# Design review of a minibinder against an Actinomycetes DUF2795 domain-containing protein

The binder covers a patch of this DUF2795 domain-containing protein where the polar, largely acidic face of a helix meets loops bearing proline, valine and glutamate side chains. All structures and outcomes here are computed predictions, and real binding may differ.

Target sequence: MHSTTTIDRLRTALGDVGYPAAKEQLADHASRNNADEDTVHALRSIPEGVYGSFDEVLRAVPVDEQRDA

Starting binder, 77 residues: QKLSKAEIKKILNTIIIRAFRAIKKDTAEGYREAIRLYQYGLEVLRKYVDEDDPEFSSYLNYFRNNLKNAKKALAQQ

Here is the predicted structure of the unmutated complex.
Amino acid sequence: MHSTTTIDRLRTALGDVGYPAAKEQLADHASRNNADEDTVHALRSIPEGVYGSFDEVLRAVPVDEQRDA
Amino acid sequence: QKLSKAEIKKILNTIIIRAFRAIKKDTAEGYREAIRLYQYGLEVLRKYVDEDDPEFSSYLNYFRNNLKNAKKALAQQ
């Protein structure tokens, strides 16, 4: 089931997104960047709000370091 | 009355969320609502923020770009 992503996948999915960005903008951008379903689902699952940087997003998304390639 | 930068950002962030939700409806009415909201965000910036304040330059760019894109999307409806 779609539950986790990795820092690398998030960075790739959001590499050219502009901040500030609402949660739904982040998820929409990741989907348009062909991010995998786990990554898009993780972005849709973070708290509602506006995020000012990649670091703010990373703090809100549960990531699994041990699954990084 | 004078607003703090944090209070101004809270107003702008609320506008951002509401405008994007309107965009996601993908309807002419949704795009018109988003345009009105983005225009309001630019008015807030003009009224309460010095135009060269680097803390708000990303907000200014965001509203200008998203207003342009919403108008383009409306024209395609």

The target's helix presents E24, Q25, D28 and R32, and its loops supply Y19, P20, A22, E48, G49 and V50. On the binder's first helix, N13, I16 and I17 gather around target V50, F20 lies against the target helix, and R21 and K24 form salt bridges with target E48 and D28, respectively. From the binder's third helix, Y59 and Y62 rest on target P20. Each design is built on and compared with the template, meaning the best design so far.

1. F20Y/D50A is expected to help. Binder Y20 keeps the phenylalanine's packing against target E24, Q25 and D28 and adds a hydrogen bond to D28, while binder K24 gains a salt bridge to target E24. Binder position 50 lies in a loop, without steady target contact before or after. The new hydroxyl, a good partner for a carboxylate, is the likelier cause, though the substitutions are not separated. Both enter the template.

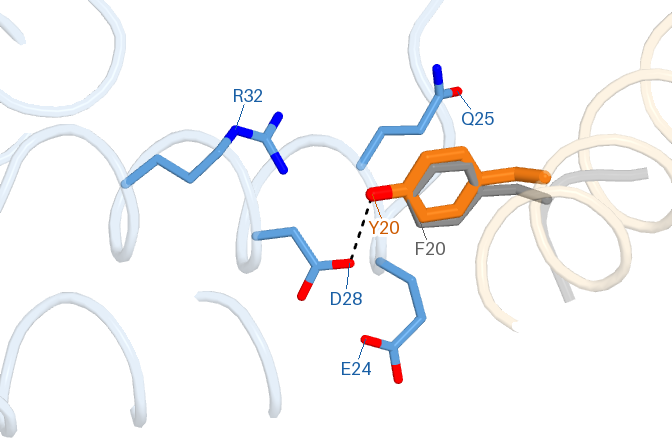
F20Y beside target E24, Q25, D28 and R32, with the old side chain gray, the new one orange and target residues blue. Throughout, dashed lines are the polar contacts of just the one model drawn; the text goes by what most predictions agree on, which may be fewer bonds.

2. With Y20K/Y62L, predicted affinity decreases sharply. The binder can no longer be placed reliably on the target. In the template, these tyrosines cover the target helix and P20 and hydrogen-bond to D28 and Q25. A flexible lysine and a shorter leucine probably cannot replace that combination of broad rings and polar tips.

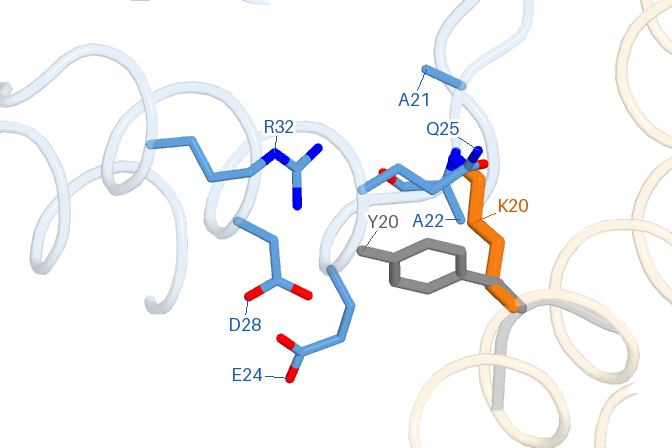
Y20K laid onto the earlier pose, near target A22, E24, Q25 and D28.

3. N13D/I16V is expected to give a stronger binder. Both positions still touch target V50, but the smaller V16 no longer reaches target P20. Binder R21 adds a salt bridge to target E24, and binder Y62 stops packing against target Q25 while keeping its hydrogen bond. The first helix may settle in a way that favors charge pairing. Both substitutions are carried forward.

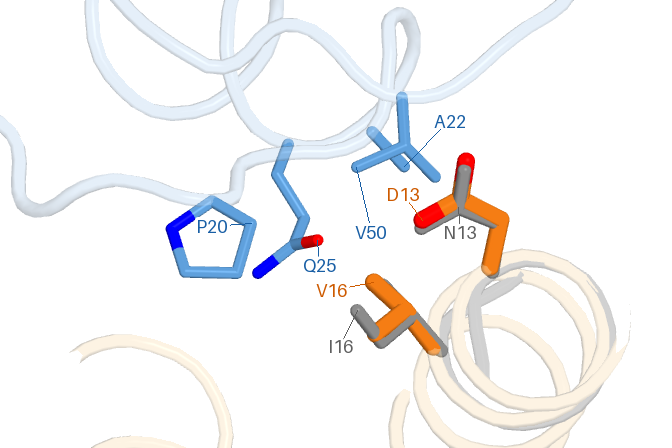
N13D and I16V with target P20, A22, Q25 and V50.

4. The predicted effect of I17V/R21L is negative. Binder I17 sits against target G49 and V50, whereas valine only grazes A22 and V50. Leucine at binder position 21 gives up the salt bridges to target E24 and E48, and binder K24 loses its packing on E24. Lost bulk and lost charge are both plausible causes.

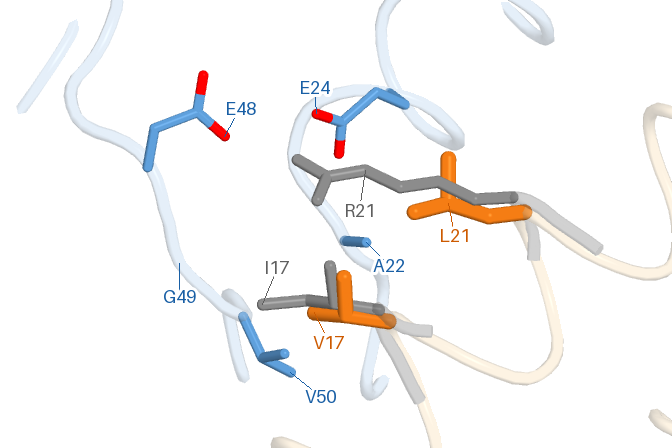
I17V and R21L with target A22, E24, E48, G49 and V50.

5. D13I/Y20N is expected to hurt greatly. No dependable bound arrangement emerges, so the new contacts are unknown. Asparagine can form hydrogen bonds but is probably too short to span target E24, Q25 and D28 as tyrosine does. The isoleucine replacing binder D13, next to target V50, may also contribute.

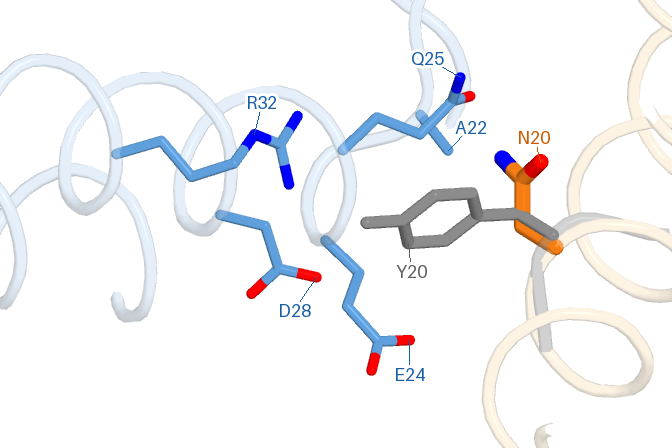
Y20N laid onto the earlier pose, with target E24, Q25, D28 and R32.

6. Predicted affinity decreases with K24N/S58L. Binder K24 pairs with target E24 and D28, while the short, neutral asparagine merely brushes D28. On the third helix, binder L58 stays as marginal to target Y19 and P20 as serine, adding a faint contact with G52. The lost salt bridges seem the likelier explanation.

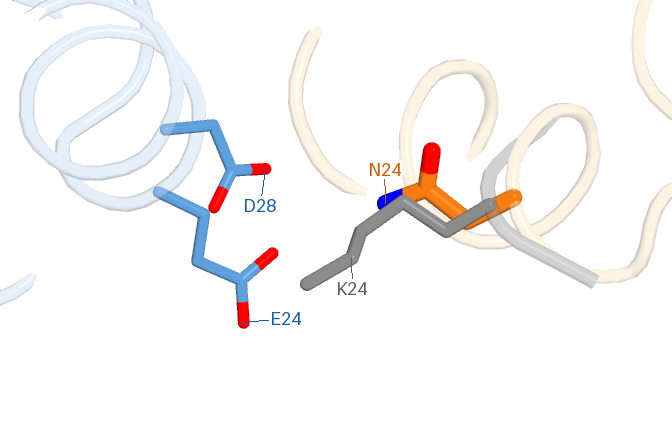
K24N opposite target E24 and D28.

7. V16A/I17F is expected to be a much weaker binder. Its placement on the target is uncertain. The template's two branched side chains fit against target V50, with binder I17 also meeting G49. Alanine may leave a gap there, and phenylalanine may be too bulky so close to the loop backbone.

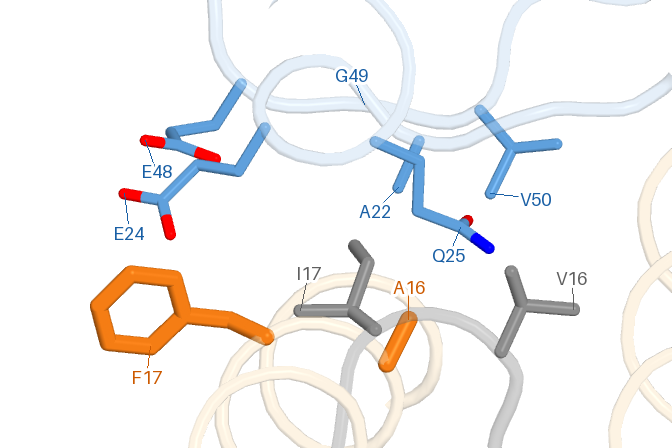
V16A and I17F with target A22, E48, G49 and V50.

8. For Y20F/S58H, the predicted effect is strongly negative. Binder F20 still lies across target E24, Q25 and D28 but lacks the hydroxyl that bonds to D28. Binder H58 presses against target Y19 and P20, which serine hardly reaches. The missing hydrogen bond fits the reading of design 1, but histidine may carry its own cost, since more contact need not mean a better fit.

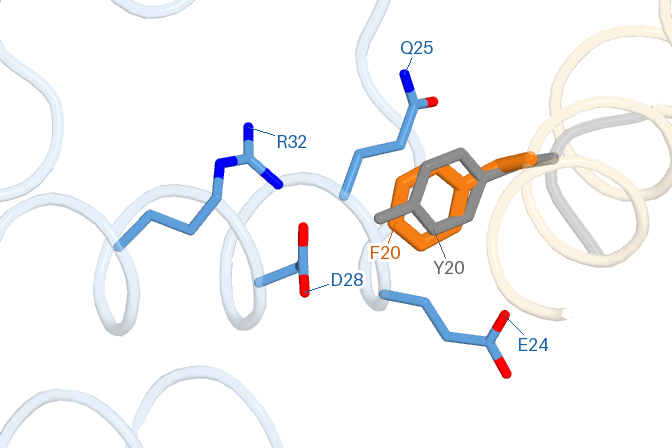
Y20F against target E24, Q25, D28 and R32.

9. D13N/V16A brings a large decrease in predicted affinity. Both positions lose target V50, and the binder shifts. Its N13 now hydrogen-bonds to the backbone of target E48, its I17 moves from G49 and V50 to E48, and its Y59 reaches V50. Alanine makes no steady contact, suggesting that valine helps hold the helix in register.

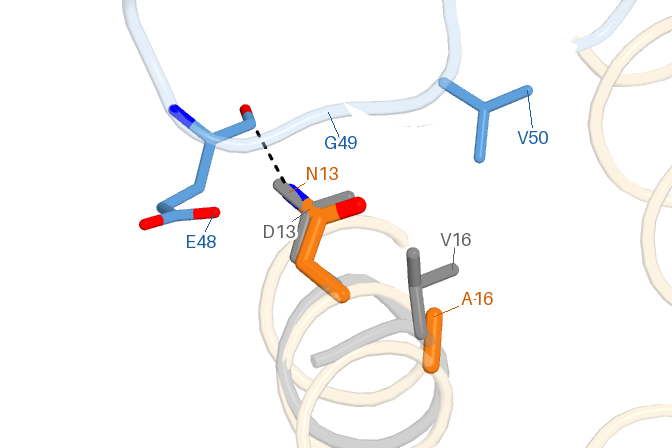
D13N and V16A near target E48, G49 and V50, with the old binder laid onto the new pose.

10. V16L/Y62R is expected to hurt substantially. The prediction settles on no trustworthy complex. Arginine removes the ring that covers target P20 and the hydroxyl that bonds to Q25, and leucine branches differently from the valine against target V50. Either change could spoil the fit.

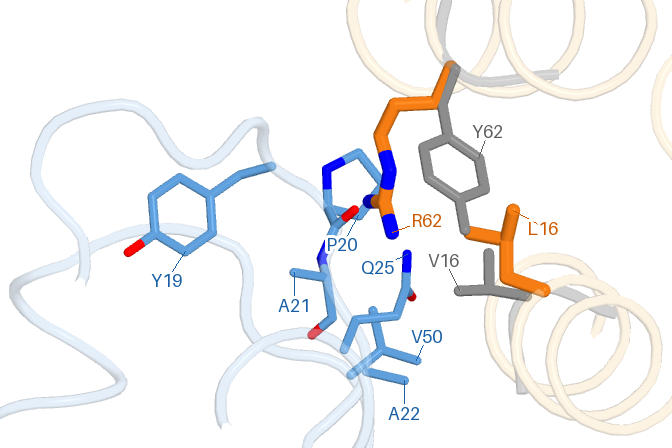
V16L and Y62R laid onto the earlier pose, near target Y19, P20, Q25 and V50.

11. A far weaker binder is expected from D13L/Y20H. Binder H20 keeps only target E24, losing Q25 and the hydrogen bond to D28, and binder L13 meets target G49 instead of V50. As the binder shifts, its I17 moves to target E48 and its R21 loses the bridge to E24. The smaller ring may anchor poorly, although leucine could also drive the movement.

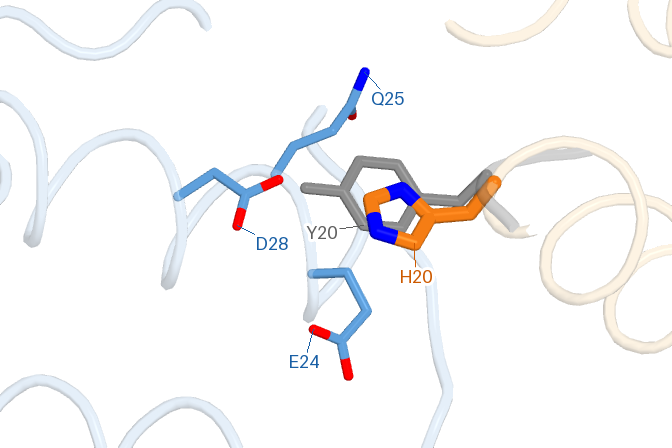
Y20H near target E24, Q25 and D28, with the old binder laid onto the new pose.

12. Y20V/S58A has a negative predicted effect. Binder V20 retains target E24 and Q25 but not D28, and binder K24 lets go of target E24. Binder A58 remains peripheral. New packing by binder I17 on target E48 and binder Y62 on target Q25 apparently fails to compensate. Valine also lacks a hydroxyl, so that loss alone probably does not explain the larger drop in design 8.

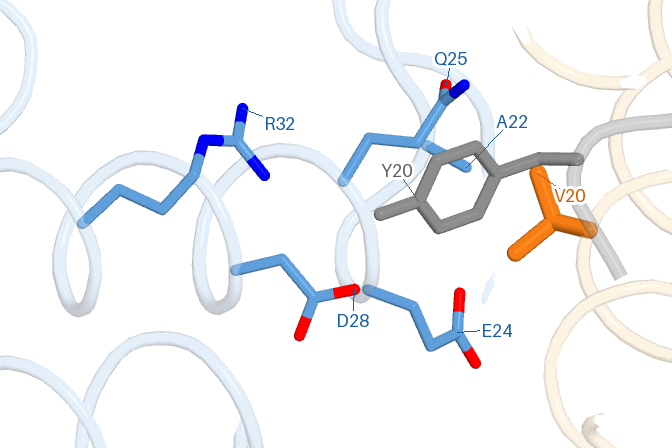
Y20V with target A22, E24, Q25, D28 and R32.

13. D13N/S58T is expected to hurt. Binder N13 touches target V50 just as aspartate does, and binder T58, like serine, only skims target Y19 and P20. The contacts do not explain this result.

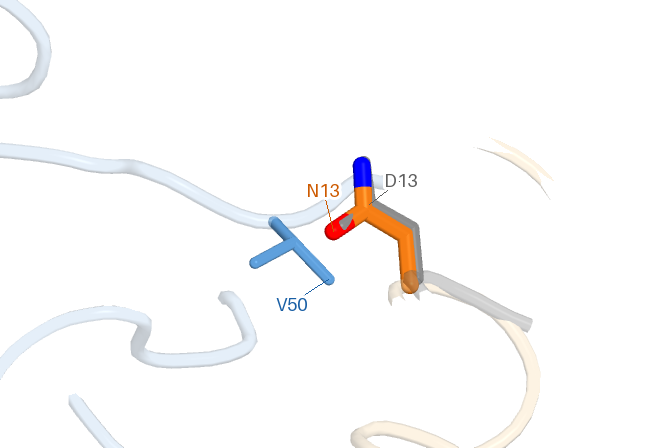
D13N beside target V50.

14. With I17V/K24Y, predicted affinity decreases. Binder V17 again pulls back from target G49 and V50. Binder Y24 trades the salt bridges to target E24 and D28 for a glancing contact with D28, and binder Y62 loses its hydrogen bond to target Q25. As in designs 4 and 6, reach at position 17 and charge at position 24 appear useful.

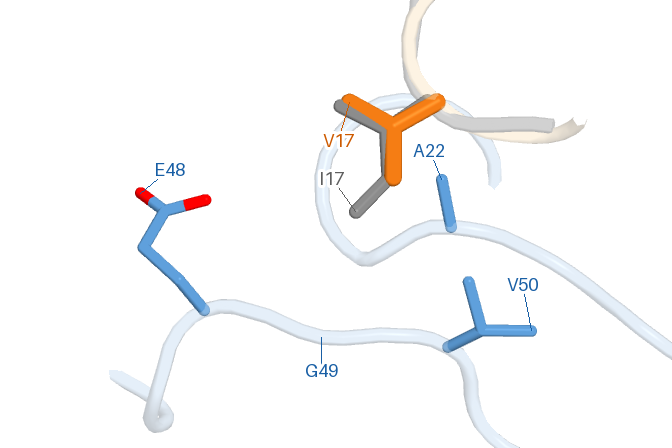
I17V with target A22, E48, G49 and V50.

15. The predicted effect of K24R/Y59W is large and negative. Binder R24 keeps the salt bridge to target D28 but loses E24. Binder W59 still rests on target P20, while binder Y62 no longer bonds to target Q25. Charge and aromatic character are both conserved, so the larger side chains may be the difficulty.

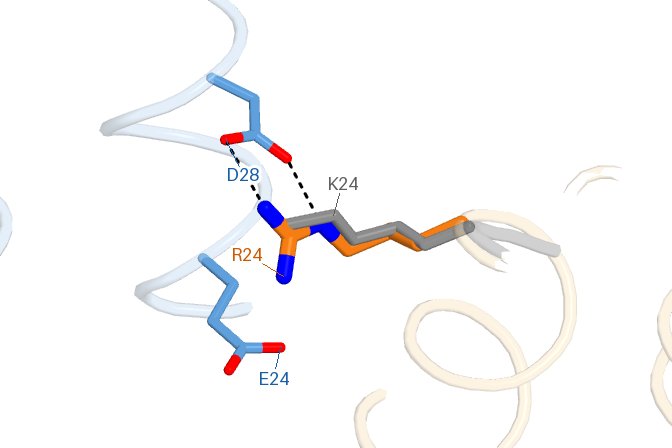
K24R facing target E24 and D28.

16. Predicted affinity increases with Q1S/N66E. Neither the binder's first residue nor position 66 on its third helix makes steady target contact, before or after, so the interface offers no explanation. Both substitutions join the template.

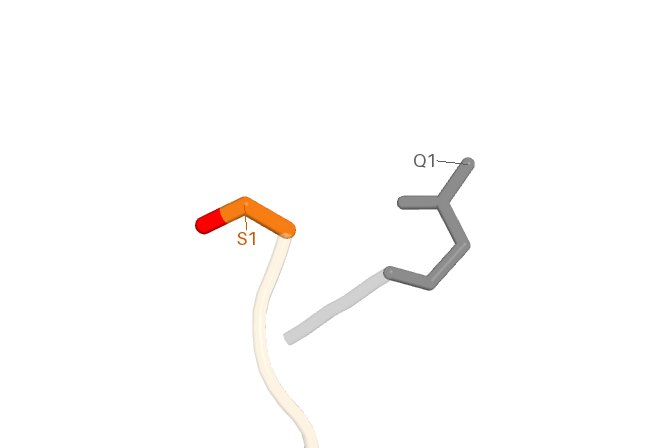
Q1S, with the old binder laid onto the new pose and no target residue close enough to draw.

17. D13N/R21K is expected to be a weaker binder. Binder N13 stays on target V50, but binder K21 holds neither of arginine's salt bridges to target E24 and E48. Lysine is shorter and lacks the broad guanidinium group, which may be needed to span both acids. D13N, also present in designs 9 and 13, may share responsibility.

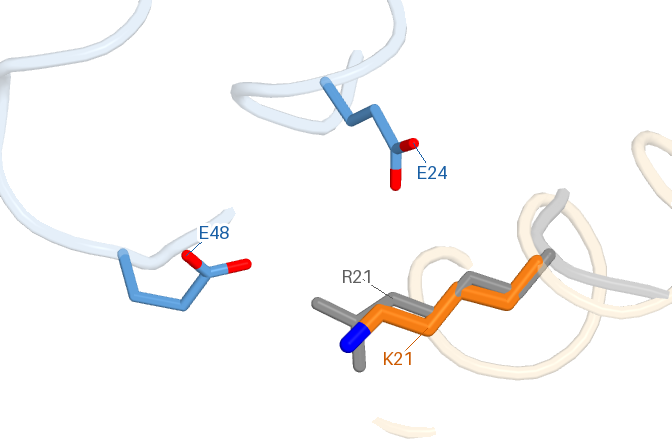
R21K with target E24 and E48.

The best design overall is design 16, which carries Q1S/N13D/I16V/F20Y/D50A/N66E. It has a confidently predicted interface and is expected to be a much stronger binder than the starting sequence.

Final binder: SKLSKAEIKKILDTIVIRAYRAIKKDTAEGYREAIRLYQYGLEVLRKYVAEDDPEFSSYLNYFRNELKNAKKALAQQ

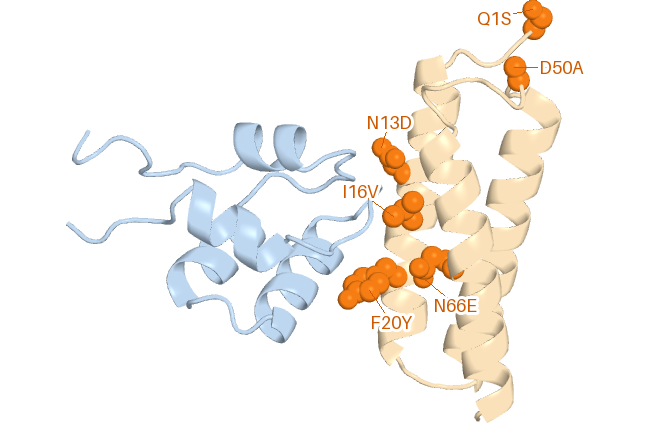
The final complex, with the target pale blue, the binder pale orange and side chains that differ from the start as orange spheres.

Against the target helix, the predictions favor a tyrosine at binder position 20, covering E24, Q25 and D28 and hydrogen-bonding to D28. Beside it they favor arginine at 21 to pair with target E24 and E48, and lysine at 24 to pair with E24 and D28. Around target V50, the preferred binder residues are aspartate at 13, a compact valine at 16 and the longer isoleucine at 17. Binder tyrosines at 59 and 62 cover target P20, the latter also bonding to Q25, and serine remains the favored choice at the peripheral position 58.

Because every substitution comes paired with another, these individual preferences are inferences. With that caution, the predictions argue against replacing the interface tyrosines, removing the positive charges or exchanging lysine and arginine, and cutting back or overfilling the side chains around target V50.